Scientist: The target is the ribosome-associated translation inhibitor RaiA from a Dehalococcoidia bacterium: MELLIIVRNLELNDSTEAYIQKKFAPLGRRLQGIGEAKVEIHRQPNRSAQDTVVVQVTLSVNHTLLRAEERAPTVNAAVDVAAQALDRQVMRYRDRHFAMKPLSVEEAASQMEFLGHEFFFFINAATSQYNVIYR

The starting antibody Fv, numbered sequentially along each chain, is: VH: EVQLVESGGGLVQPGGSLRLSCAASGFTFSDYRMNWVRQAPGKGLEWVSYIGRDGDITYYADSVKGRFTISRDNAKNSLYLQMNSLRAEDTAVYYCARIPISEGGDNYFDHWGQGTLVTVSS VL: DIQLTQSPSSLSASVGDRVTITCQASQDIRDYFNWYQQKPGKAPKLLIYDATTLQTGVPSRFSGSGSGTDFTFTISSLQPEDIATYYCQQTLYYRISTFGGGTKVEIK

The predicted pose of the binder on its target:
Amino acid sequence: MELLIIVRNLELNDSTEAYIQKKFAPLGRRLQGIGEAKVEIHRQPNRSAQDTVVVQVTLSVNHTLLRAEERAPTVNAAVDVAAQALDRQVMRYRDRHFAMKPLSVEEAASQMEFLGHEFFFFINAATSQYNVIYR
Amino acid sequence: EVQLVESGGGLVQPGGSLRLSCAASGFTFSDYRMNWVRQAPGKGLEWVSYIGRDGDITYYADSVKGRFTISRDNAKNSLYLQMNSLRAEDTAVYYCARIPISEGGDNYFDHWGQGTLVTVSS
Amino acid sequence: DIQLTQSPSSLSASVGDRVTITCQASQDIRDYFNWYQQKPGKAPKLLIYDATTLQTGVPSRFSGSGSGTDFTFTISSLQPEDIATYYCQQTLYYRISTFGGGTKVEIK
Repeated sequence: MELLIIVRNLELNDSTEAYIQKKFAPLGRRLQGIGEAKVEIHRQPNRSAQDTVVVQVTLSVNHTLLRAEERAPTVNAAVDVAAQALDRQVMRYRDRHFAMKPLSVEEAASQMEFLGHEFFFFINAATSQYNVIYR
Repeated sequence: EVQLVESGGGLVQPGGSLRLSCAASGFTFSDYRMNWVRQAPGKGLEWVSYIGRDGDITYYADSVKGRFTISRDNAKNSLYLQMNSLRAEDTAVYYCARIPISEGGDNYFDHWGQGTLVTVSS
Repeated sequence: DIQLTQSPSSLSASVGDRVTITCQASQDIRDYFNWYQQKPGKAPKLLIYDATTLQTGVPSRFSGSGSGTDFTFTISSLQPEDIATYYCQQTLYYRISTFGGGTKVEIK
């Protein structure tokens, strides 16, 4: 996963920049198909002290965008909250778009016959790869 | 007055190595992010490398990644570029350039050195 | 990688002419965009940053406009000392920079 950073109205020091990499890069391992992550960080000086830093993160997953926007007094704090929010979205995306249980070919065939389907898409328990069976 | 002076250029054979230096004066060097930019004879400008204020964060153009190493010594007010595995296409004038202190985070270069020529030729 | 296409590659104009140079980015770079002047045998000099803001000490005959993907640099009345090559630069992503190919300006 490639991390692209856009900054406005503030300068990142080396330790803060390393922290951003540390917090967002591992999310790519939790969900396959993430091409790039865009992180925009800006300061809004006319806001309260609790909300002066805004972090916006967008993950590109296939043709879907997962996005979090969070505010905090510091870059590190805003990054923490954004990473937590984005992790919840990654988990919801997985739950909706991924078969949860691998099946044997026999189990898949039984499910296809039981459901009356012409074909059945599944994760093969023997190979850990996607397969399709059909009549 | 802000001054940046490059040195260490010269003639080197392909596959050779060369180390460039940039001496800074007239400002607090450790507060500034620095870059190397090169210009082949008769050609345009090409960004080469970036280094953060502390020297811990570096970035490289794809054309030099793995061969060039940017570094700095804040105690000596000096910026360096170690160039290894040199190729003919690395022949250029090399400039060091400074990014101003800014809350905007922009990477524009407000001061440049006068450059040092590197020629990679048999 | 963000590419900048600068046009024209060269031009000739008379003293007092209005000169226009364009630069086109391969993607939206907002106002993360700068212009530099390089006189023969010299280092580049920053003229304009953030697309439209004149650097201190730069004559008011120089101006920049545009945002997004299309940017324009203008010299309202060309002077003999403006003989130079002009470069655009994008800086959208932190730490990364790309330059245009340059525009050589000459006096007829």

All structures and binding effects here are computed estimates, untested by experiment.

Could the first step, VH G104E with VL Y32W, weaken the interaction with the target?

Colleague: Yes, it likely weakens it greatly. In the parent, VH Gly104 in CDR-H3 skims the target from Val7 to Leu10. VL Tyr32 in CDR-L1 rests against target Ile6 and Arg8 and hydrogen-bonds to the Val7 backbone. Larger side chains may crowd either site, but the variant has no reliable pose, so neither mutation can be singled out.

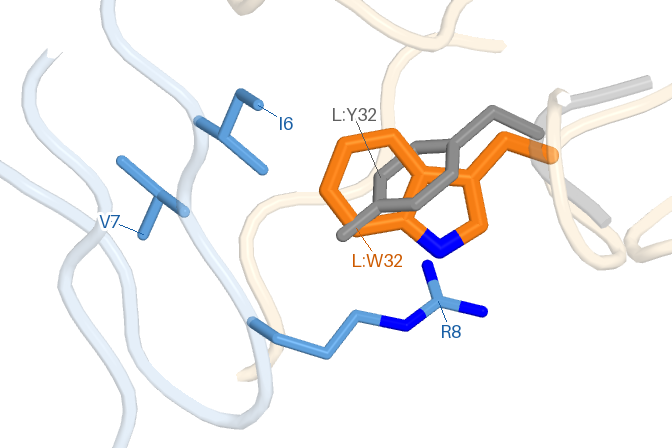
VL Y32W is shown by target Ile6, Val7 and Arg8, with the old side chain gray, the new one orange and target residues blue. Each close-up shows one of several predicted models, with close polar atoms joined by dashes; a bond that most other predictions lack is treated as absent in the text.

Scientist: Can you tell me whether VH I57Q with VL Y93N damages the interface?

Colleague: Yes, predicted binding suffers badly. VH Ile57 in CDR-H2 lies against target Asp14, while VL Tyr93 in CDR-L3 covers Leu4 and Ile6 on a target strand. Both become polar amides, which may give up useful packing, though no dependable pose emerges to show it.

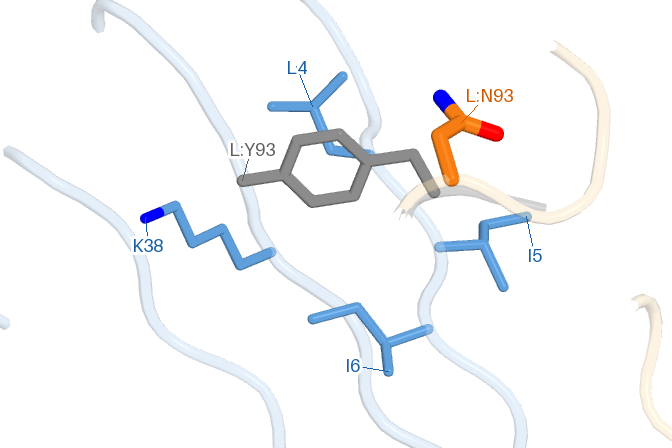
VL Y93N is laid onto the parent's pose near target Leu4, Ile5, Ile6 and Lys38.

Scientist: What's the verdict on VH D54Y?

Colleague: Unfavourable, with weaker predicted binding. VH Asp54 in CDR-H2 touches target Asp14 despite their like charges. Tyrosine removes that repulsion but finds no stable contact, so the close fit of the small residue may matter more than its charge.

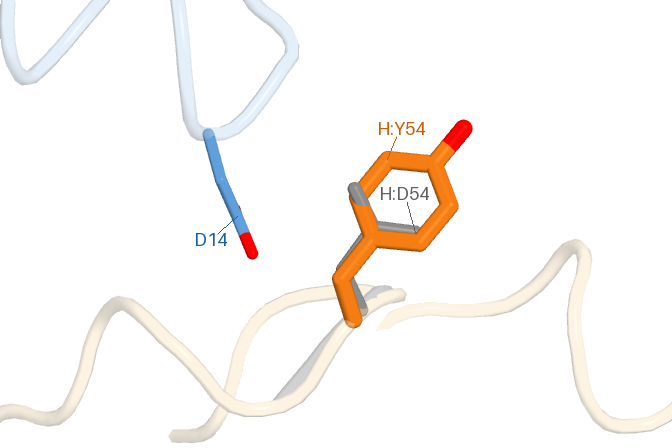
VH D54Y is shown beside target Asp14.

Scientist: Could VL Y93L weaken the interaction?

Colleague: Yes, it likely does. Tyrosine spans target Leu4 and Ile6, whereas leucine reaches only Leu4. Being hydrophobic seems insufficient here without the shape to cover both.

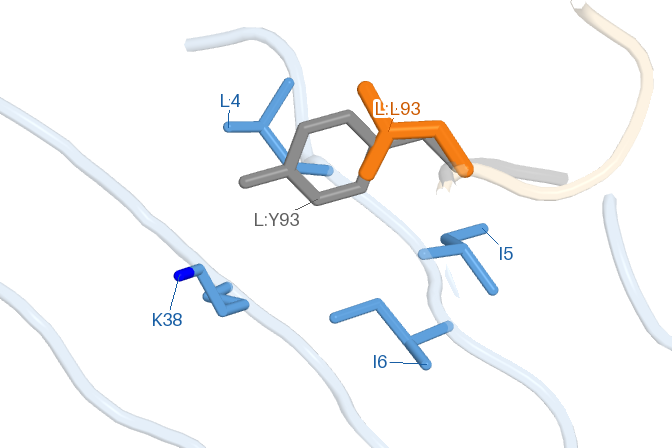
VL Y93L is shown with target Leu4, Ile5, Ile6 and Lys38.

Scientist: Does VL Y94Q damage the interface?

Colleague: Yes, binding likely suffers. VL Tyr94 in CDR-L3 pairs its backbone with target Ile5, nestles against Ile5, Val7, Leu12 and Glu17, and hydrogen-bonds to the Leu12 backbone. Glutamine keeps the Ile5 and Val7 contacts but loses the rest. A new hydrogen bond from VH Tyr59 to target Glu17 apparently cannot replace the ring's reach.

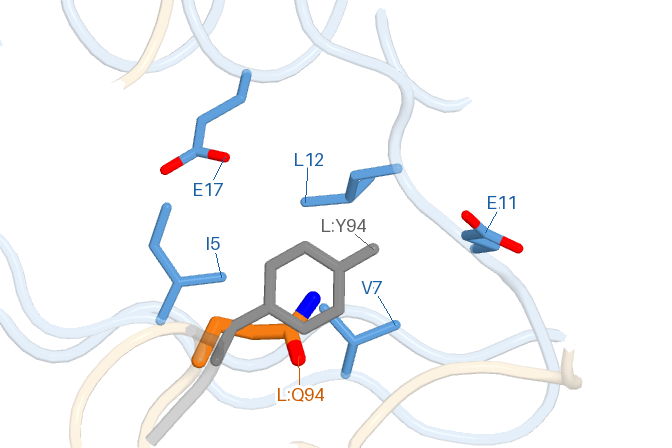
VL Y94Q is shown with target Ile5, Val7, Glu11, Leu12 and Glu17.

Scientist: What's the verdict on VL Y32Q with VL Y93T?

Colleague: Very unfavourable, with much weaker predicted binding and no trustworthy pose. Both tyrosines lie against target Ile6, one also covering Arg8 and the other Leu4. Smaller polar residues probably leave that strand poorly covered, but their separate effects are unknown.

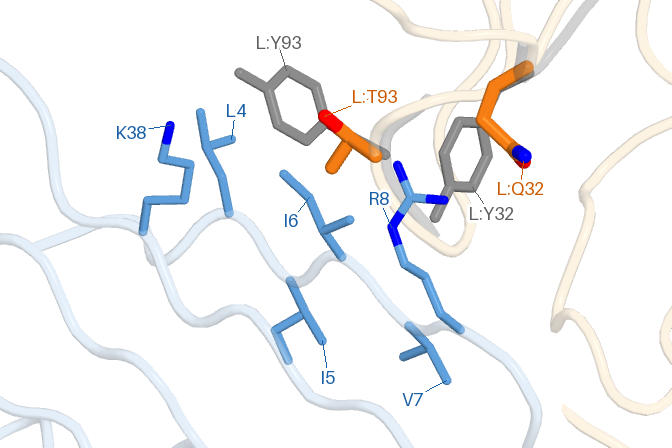
VL Y32Q and VL Y93T are shown along target Leu4 to Arg8, with Lys38.

Scientist: Could VH S102G with VL I96K weaken the interaction?

Colleague: Unlikely; it should strengthen it. VL Ile96 in CDR-L3 has no lasting target contact, while lysine forms a salt bridge with target Glu2. VH position 102 in CDR-H3 only grazes target Glu11 as either serine or glycine. The new charge pair is a plausible explanation, although neither mutation is tested alone. Both carry forward into the new parent.

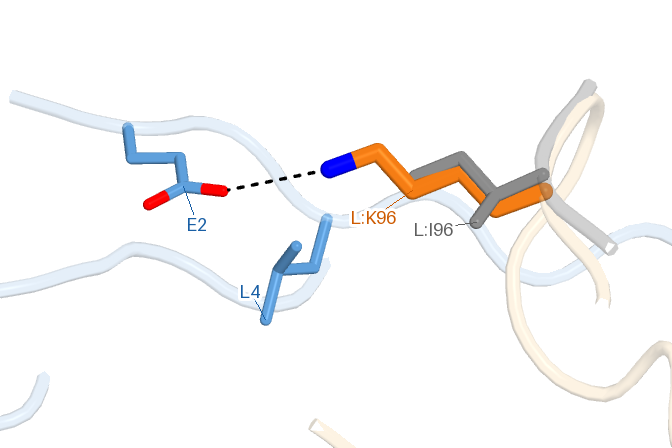
VL I96K is shown near target Glu2 and Leu4.

Scientist: Can you tell me whether VH E103G damages the interface?

Colleague: No, it likely benefits binding. In the parent, VH Glu103 in CDR-H3 leans on target Asn9; glycine instead hydrogen-bonds through its backbone to Glu11. Shedding an acidic side chain may let the loop settle closer to that acidic residue.

Elsewhere, VH Tyr50 gains a hydrogen bond to target Glu17, and the VH Arg53 and Asp54 backbones bond to target Asp14. VH Ile57 loses its backbone bond to Asp14, and VH Arg33 loses its packing and salt bridge with target Glu11. This design becomes the parent.

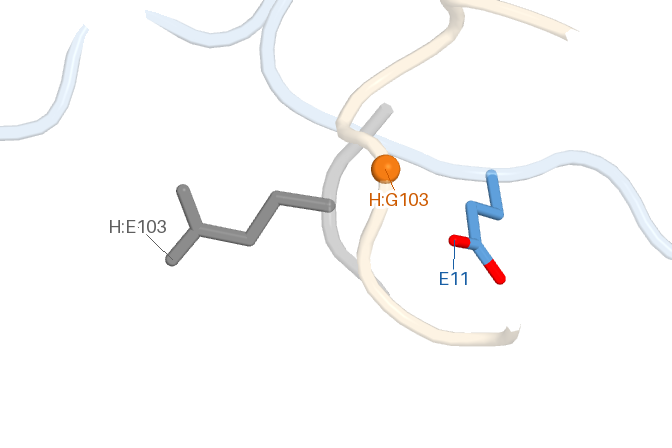
VH E103G is shown near target Glu11, with the old binder laid onto the new pose.

Scientist: What's the verdict on VH G105S?

Colleague: Unfavourable: predicted binding weakens. VH Gly105 in CDR-H3 makes a backbone-to-backbone hydrogen bond with target Leu10, while serine merely brushes Val7 and Arg8. The bonds from VH Gly103 to target Glu11 and VH Tyr50 to target Glu17 also go, though VH Arg33 regains Glu11. Even a small side chain seems to disturb this loop.

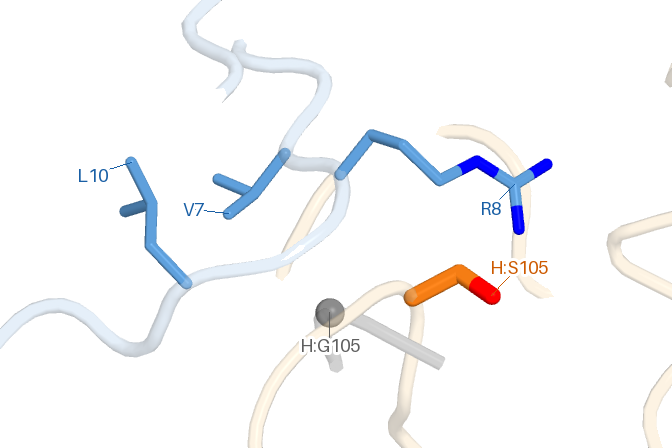
VH G105S is shown with target Val7, Arg8 and Leu10.

Scientist: Could VL R30N with VL R95E weaken the interaction?

Colleague: Yes, it likely weakens it severely. VL Arg30 in CDR-L1 forms a salt bridge with target Glu40, and VL Arg95 in CDR-L3 with target Glu17. One charge is removed and the other reversed, which probably suits these acidic partners poorly. With no credible pose, the loss cannot be assigned to either mutation.

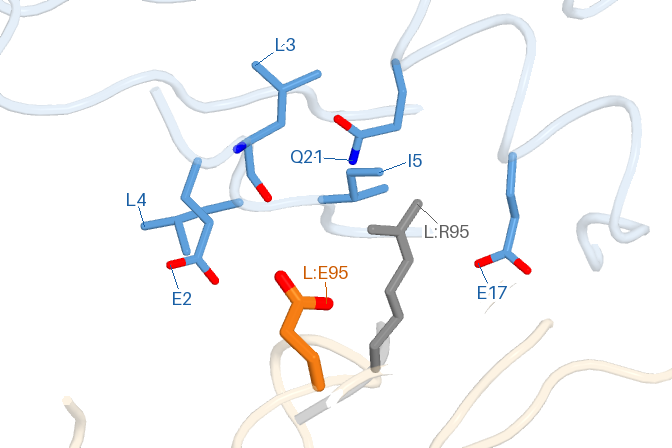
VL R95E is laid onto the parent's pose near target Glu2 to Ile5, Glu17 and Gln21.

Scientist: Do VH R53H and VH Y59F together damage the interface?

Colleague: Yes, binding likely suffers heavily. Both sit in CDR-H2. Histidine keeps the backbone bond to target Asp14 but loses arginine's hydrogen bond to the Leu12 backbone. Phenylalanine lacks the hydroxyl that bonds VH Tyr59 to target Glu2. VH Tyr50 also releases target Glu17 and VH Asp56 releases Asp14, while VL Arg95 gains packing against Glu17. The combined loss of polar contacts may explain the drop.

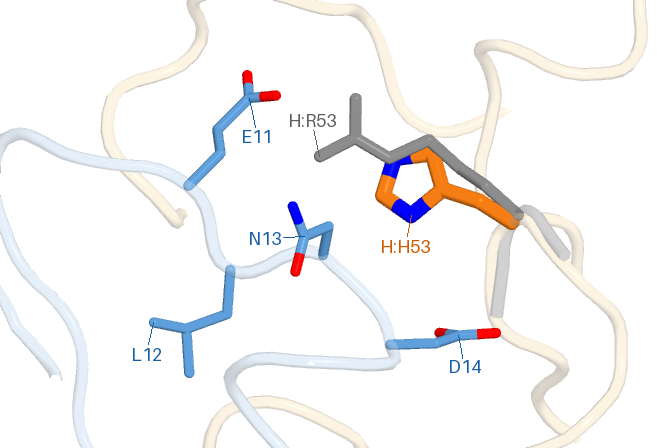
VH R53H is shown beside target Glu11, Leu12, Asn13 and Asp14.

Scientist: What's the verdict on VH G105P?

Colleague: Strongly unfavourable in the predictions. Proline touches target Arg8, but glycine's backbone bond with Leu10 disappears, and CDR-H2 loses some contact with target Asp14. VH Arg33 regains target Glu11, and VH Tyr59 replaces VH Tyr50 at Glu17. Proline is rigid and has no backbone NH; together with the serine result, this suggests the position needs glycine's small size and flexibility.

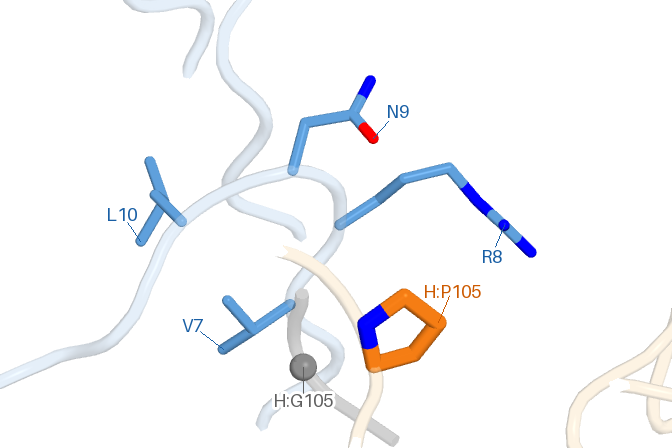
VH G105P is shown with target Val7, Arg8, Asn9 and Leu10.

Scientist: Could VH D56Y with VH G103R weaken the interaction?

Colleague: Yes, it likely weakens it. In CDR-H2, Tyr56 keeps aspartate's backbone bond and packing with target Asp14, removes the like-charge pairing and reaches Ala18. VH Arg103, however, loses glycine's bond to target Glu11 and finds no steady partner. VH Gly104 also loses its backbone bond with target Asn9, although VH Arg33 bridges to Glu11 again. Disruption of CDR-H3 is a possible cause, but the mutations are not separated.

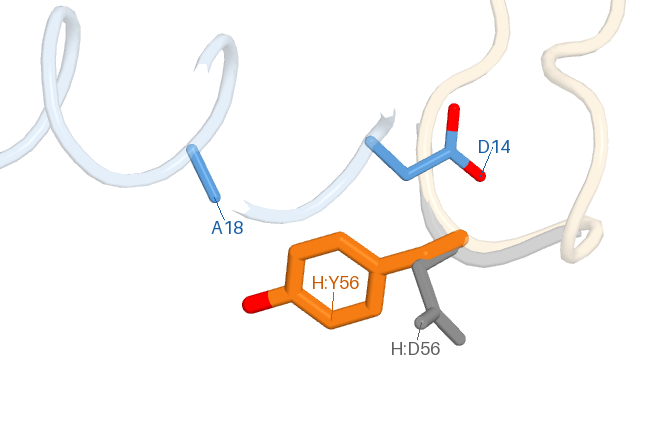
VH D56Y is shown with target Asp14 and Ala18.

Scientist: Can you tell me whether VL D31T damages the interface?

Colleague: No, binding likely holds about level, and the parent stays. VL Asp31 in CDR-L1 forms a salt bridge with target Arg8, which threonine hardly reaches. VL Tyr32 loses its Arg8 contacts too. The contacts don't explain why this costs so little.

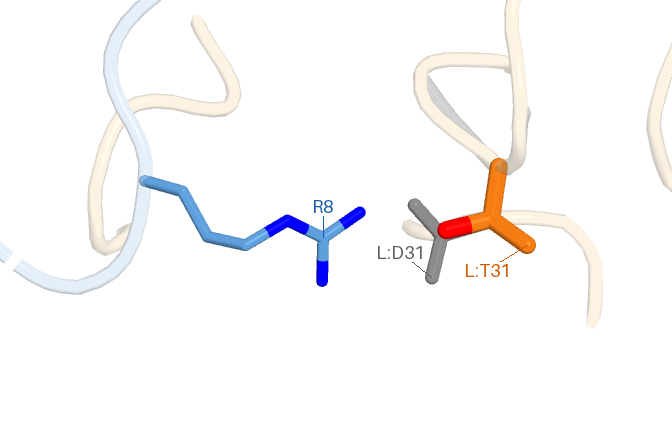
VL D31T is shown beside target Arg8.

Scientist: What's the verdict on VL Y32D?

Colleague: Very unfavourable, with far weaker predicted binding. Aspartate gains a salt bridge with target Arg8 but gives up tyrosine's packing on Ile6 and Arg8 and its bond to the Val7 backbone. Contacts shift on VH too, including losses at target Asp14. Since losing Arg8 contacts was tolerated in the previous step, the ring's hold on Ile6 and Val7 probably matters more.

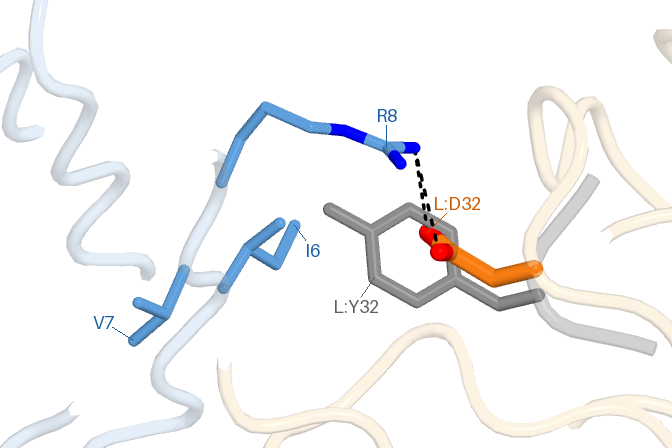
VL Y32D is shown with target Ile6, Val7 and Arg8.

Scientist: Could VH R53H alone weaken the interaction?

Colleague: Yes, it likely does. The shorter histidine again keeps the backbone bond to target Asp14 and misses the Leu12 backbone, and VH Tyr50 loses target Glu17. Arginine's reach seems useful. The drop is smaller than with VH Y59F added, suggesting that the Tyr59 hydroxyl also contributes.

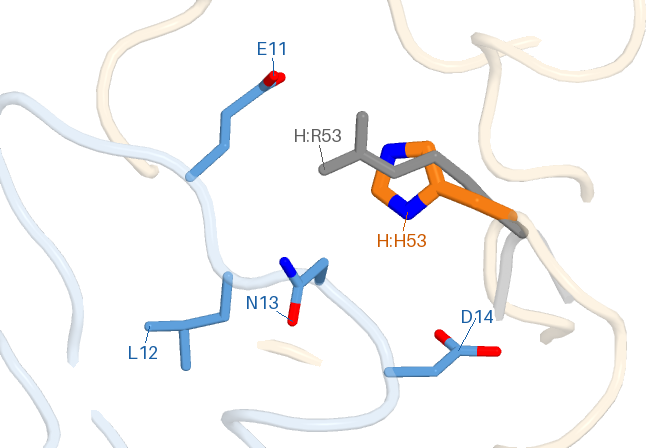
VH R53H is shown with target Glu11 through Asp14.

Scientist: Does VL Y93W damage the interface?

Colleague: Yes, binding likely suffers greatly. Tryptophan still covers target Leu4 and Ile6 and adds Lys38. Yet the VH Arg53 and Asp54 backbones lose target Asp14, and VH Tyr50 loses Glu17. New links from VH Arg33 to target Glu11, VH Tyr59 to Glu17 and VL Arg95 to Asp14 do not compensate. The larger ring may shift the whole binder, so tyrosine seems a better fit than either leucine or tryptophan.

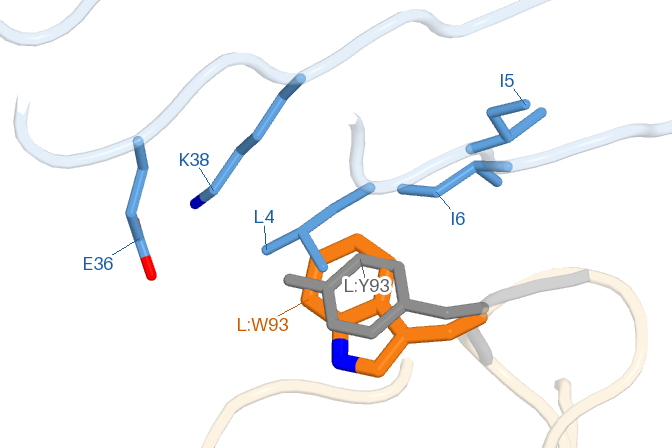
VL Y93W is shown with target Leu4, Ile5, Ile6, Glu36 and Lys38.

Scientist: Which design comes out best overall?

Colleague: The one carrying VH S102G, VH E103G and VL I96K. It is predicted to bind far better than the start, with moderate confidence in the modelled interface. Its sequence is: VH: EVQLVESGGGLVQPGGSLRLSCAASGFTFSDYRMNWVRQAPGKGLEWVSYIGRDGDITYYADSVKGRFTISRDNAKNSLYLQMNSLRAEDTAVYYCARIPIGGGGDNYFDHWGQGTLVTVSS VL: DIQLTQSPSSLSASVGDRVTITCQASQDIRDYFNWYQQKPGKAPKLLIYDATTLQTGVPSRFSGSGSGTDFTFTISSLQPEDIATYYCQQTLYYRKSTFGGGTKVEIK

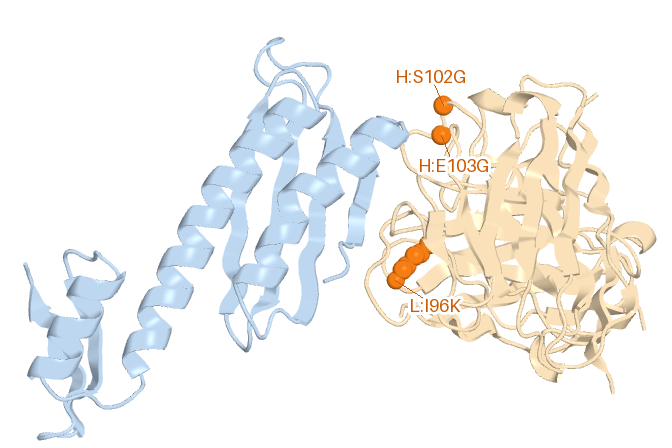
The final complex is shown with the target pale blue, the binder pale orange and side chains that differ from the start as orange spheres.

Scientist: So what does this target want from a binder?

Colleague: The predictions favour tyrosines at VL 32, 93 and 94, covering the target strand from Leu4 to Arg8, with Tyr94 also reaching Leu12 and Glu17. Against the target's Asn9 to Glu11 loop, they favour glycines at VH 102 to 105, which bond through their backbones. The evidence is clearest for 103 and 105.

In CDR-H2, they favour a long arginine at VH 53 for the target's Leu12 backbone, a compact aspartate at VH 54 beside target Asp14, and tyrosine hydroxyls at VH 50 and 59 for target Glu17 and Glu2. Positive residues at VL 30, 95 and 96 complement target Glu40, Glu17 and Glu2, though these are only tested in paired mutations. VL 31 tolerates threonine.

The predictions argue against adding side chains to the glycine run, resizing the VL tyrosines, or trading a well-fitted ring for a salt bridge.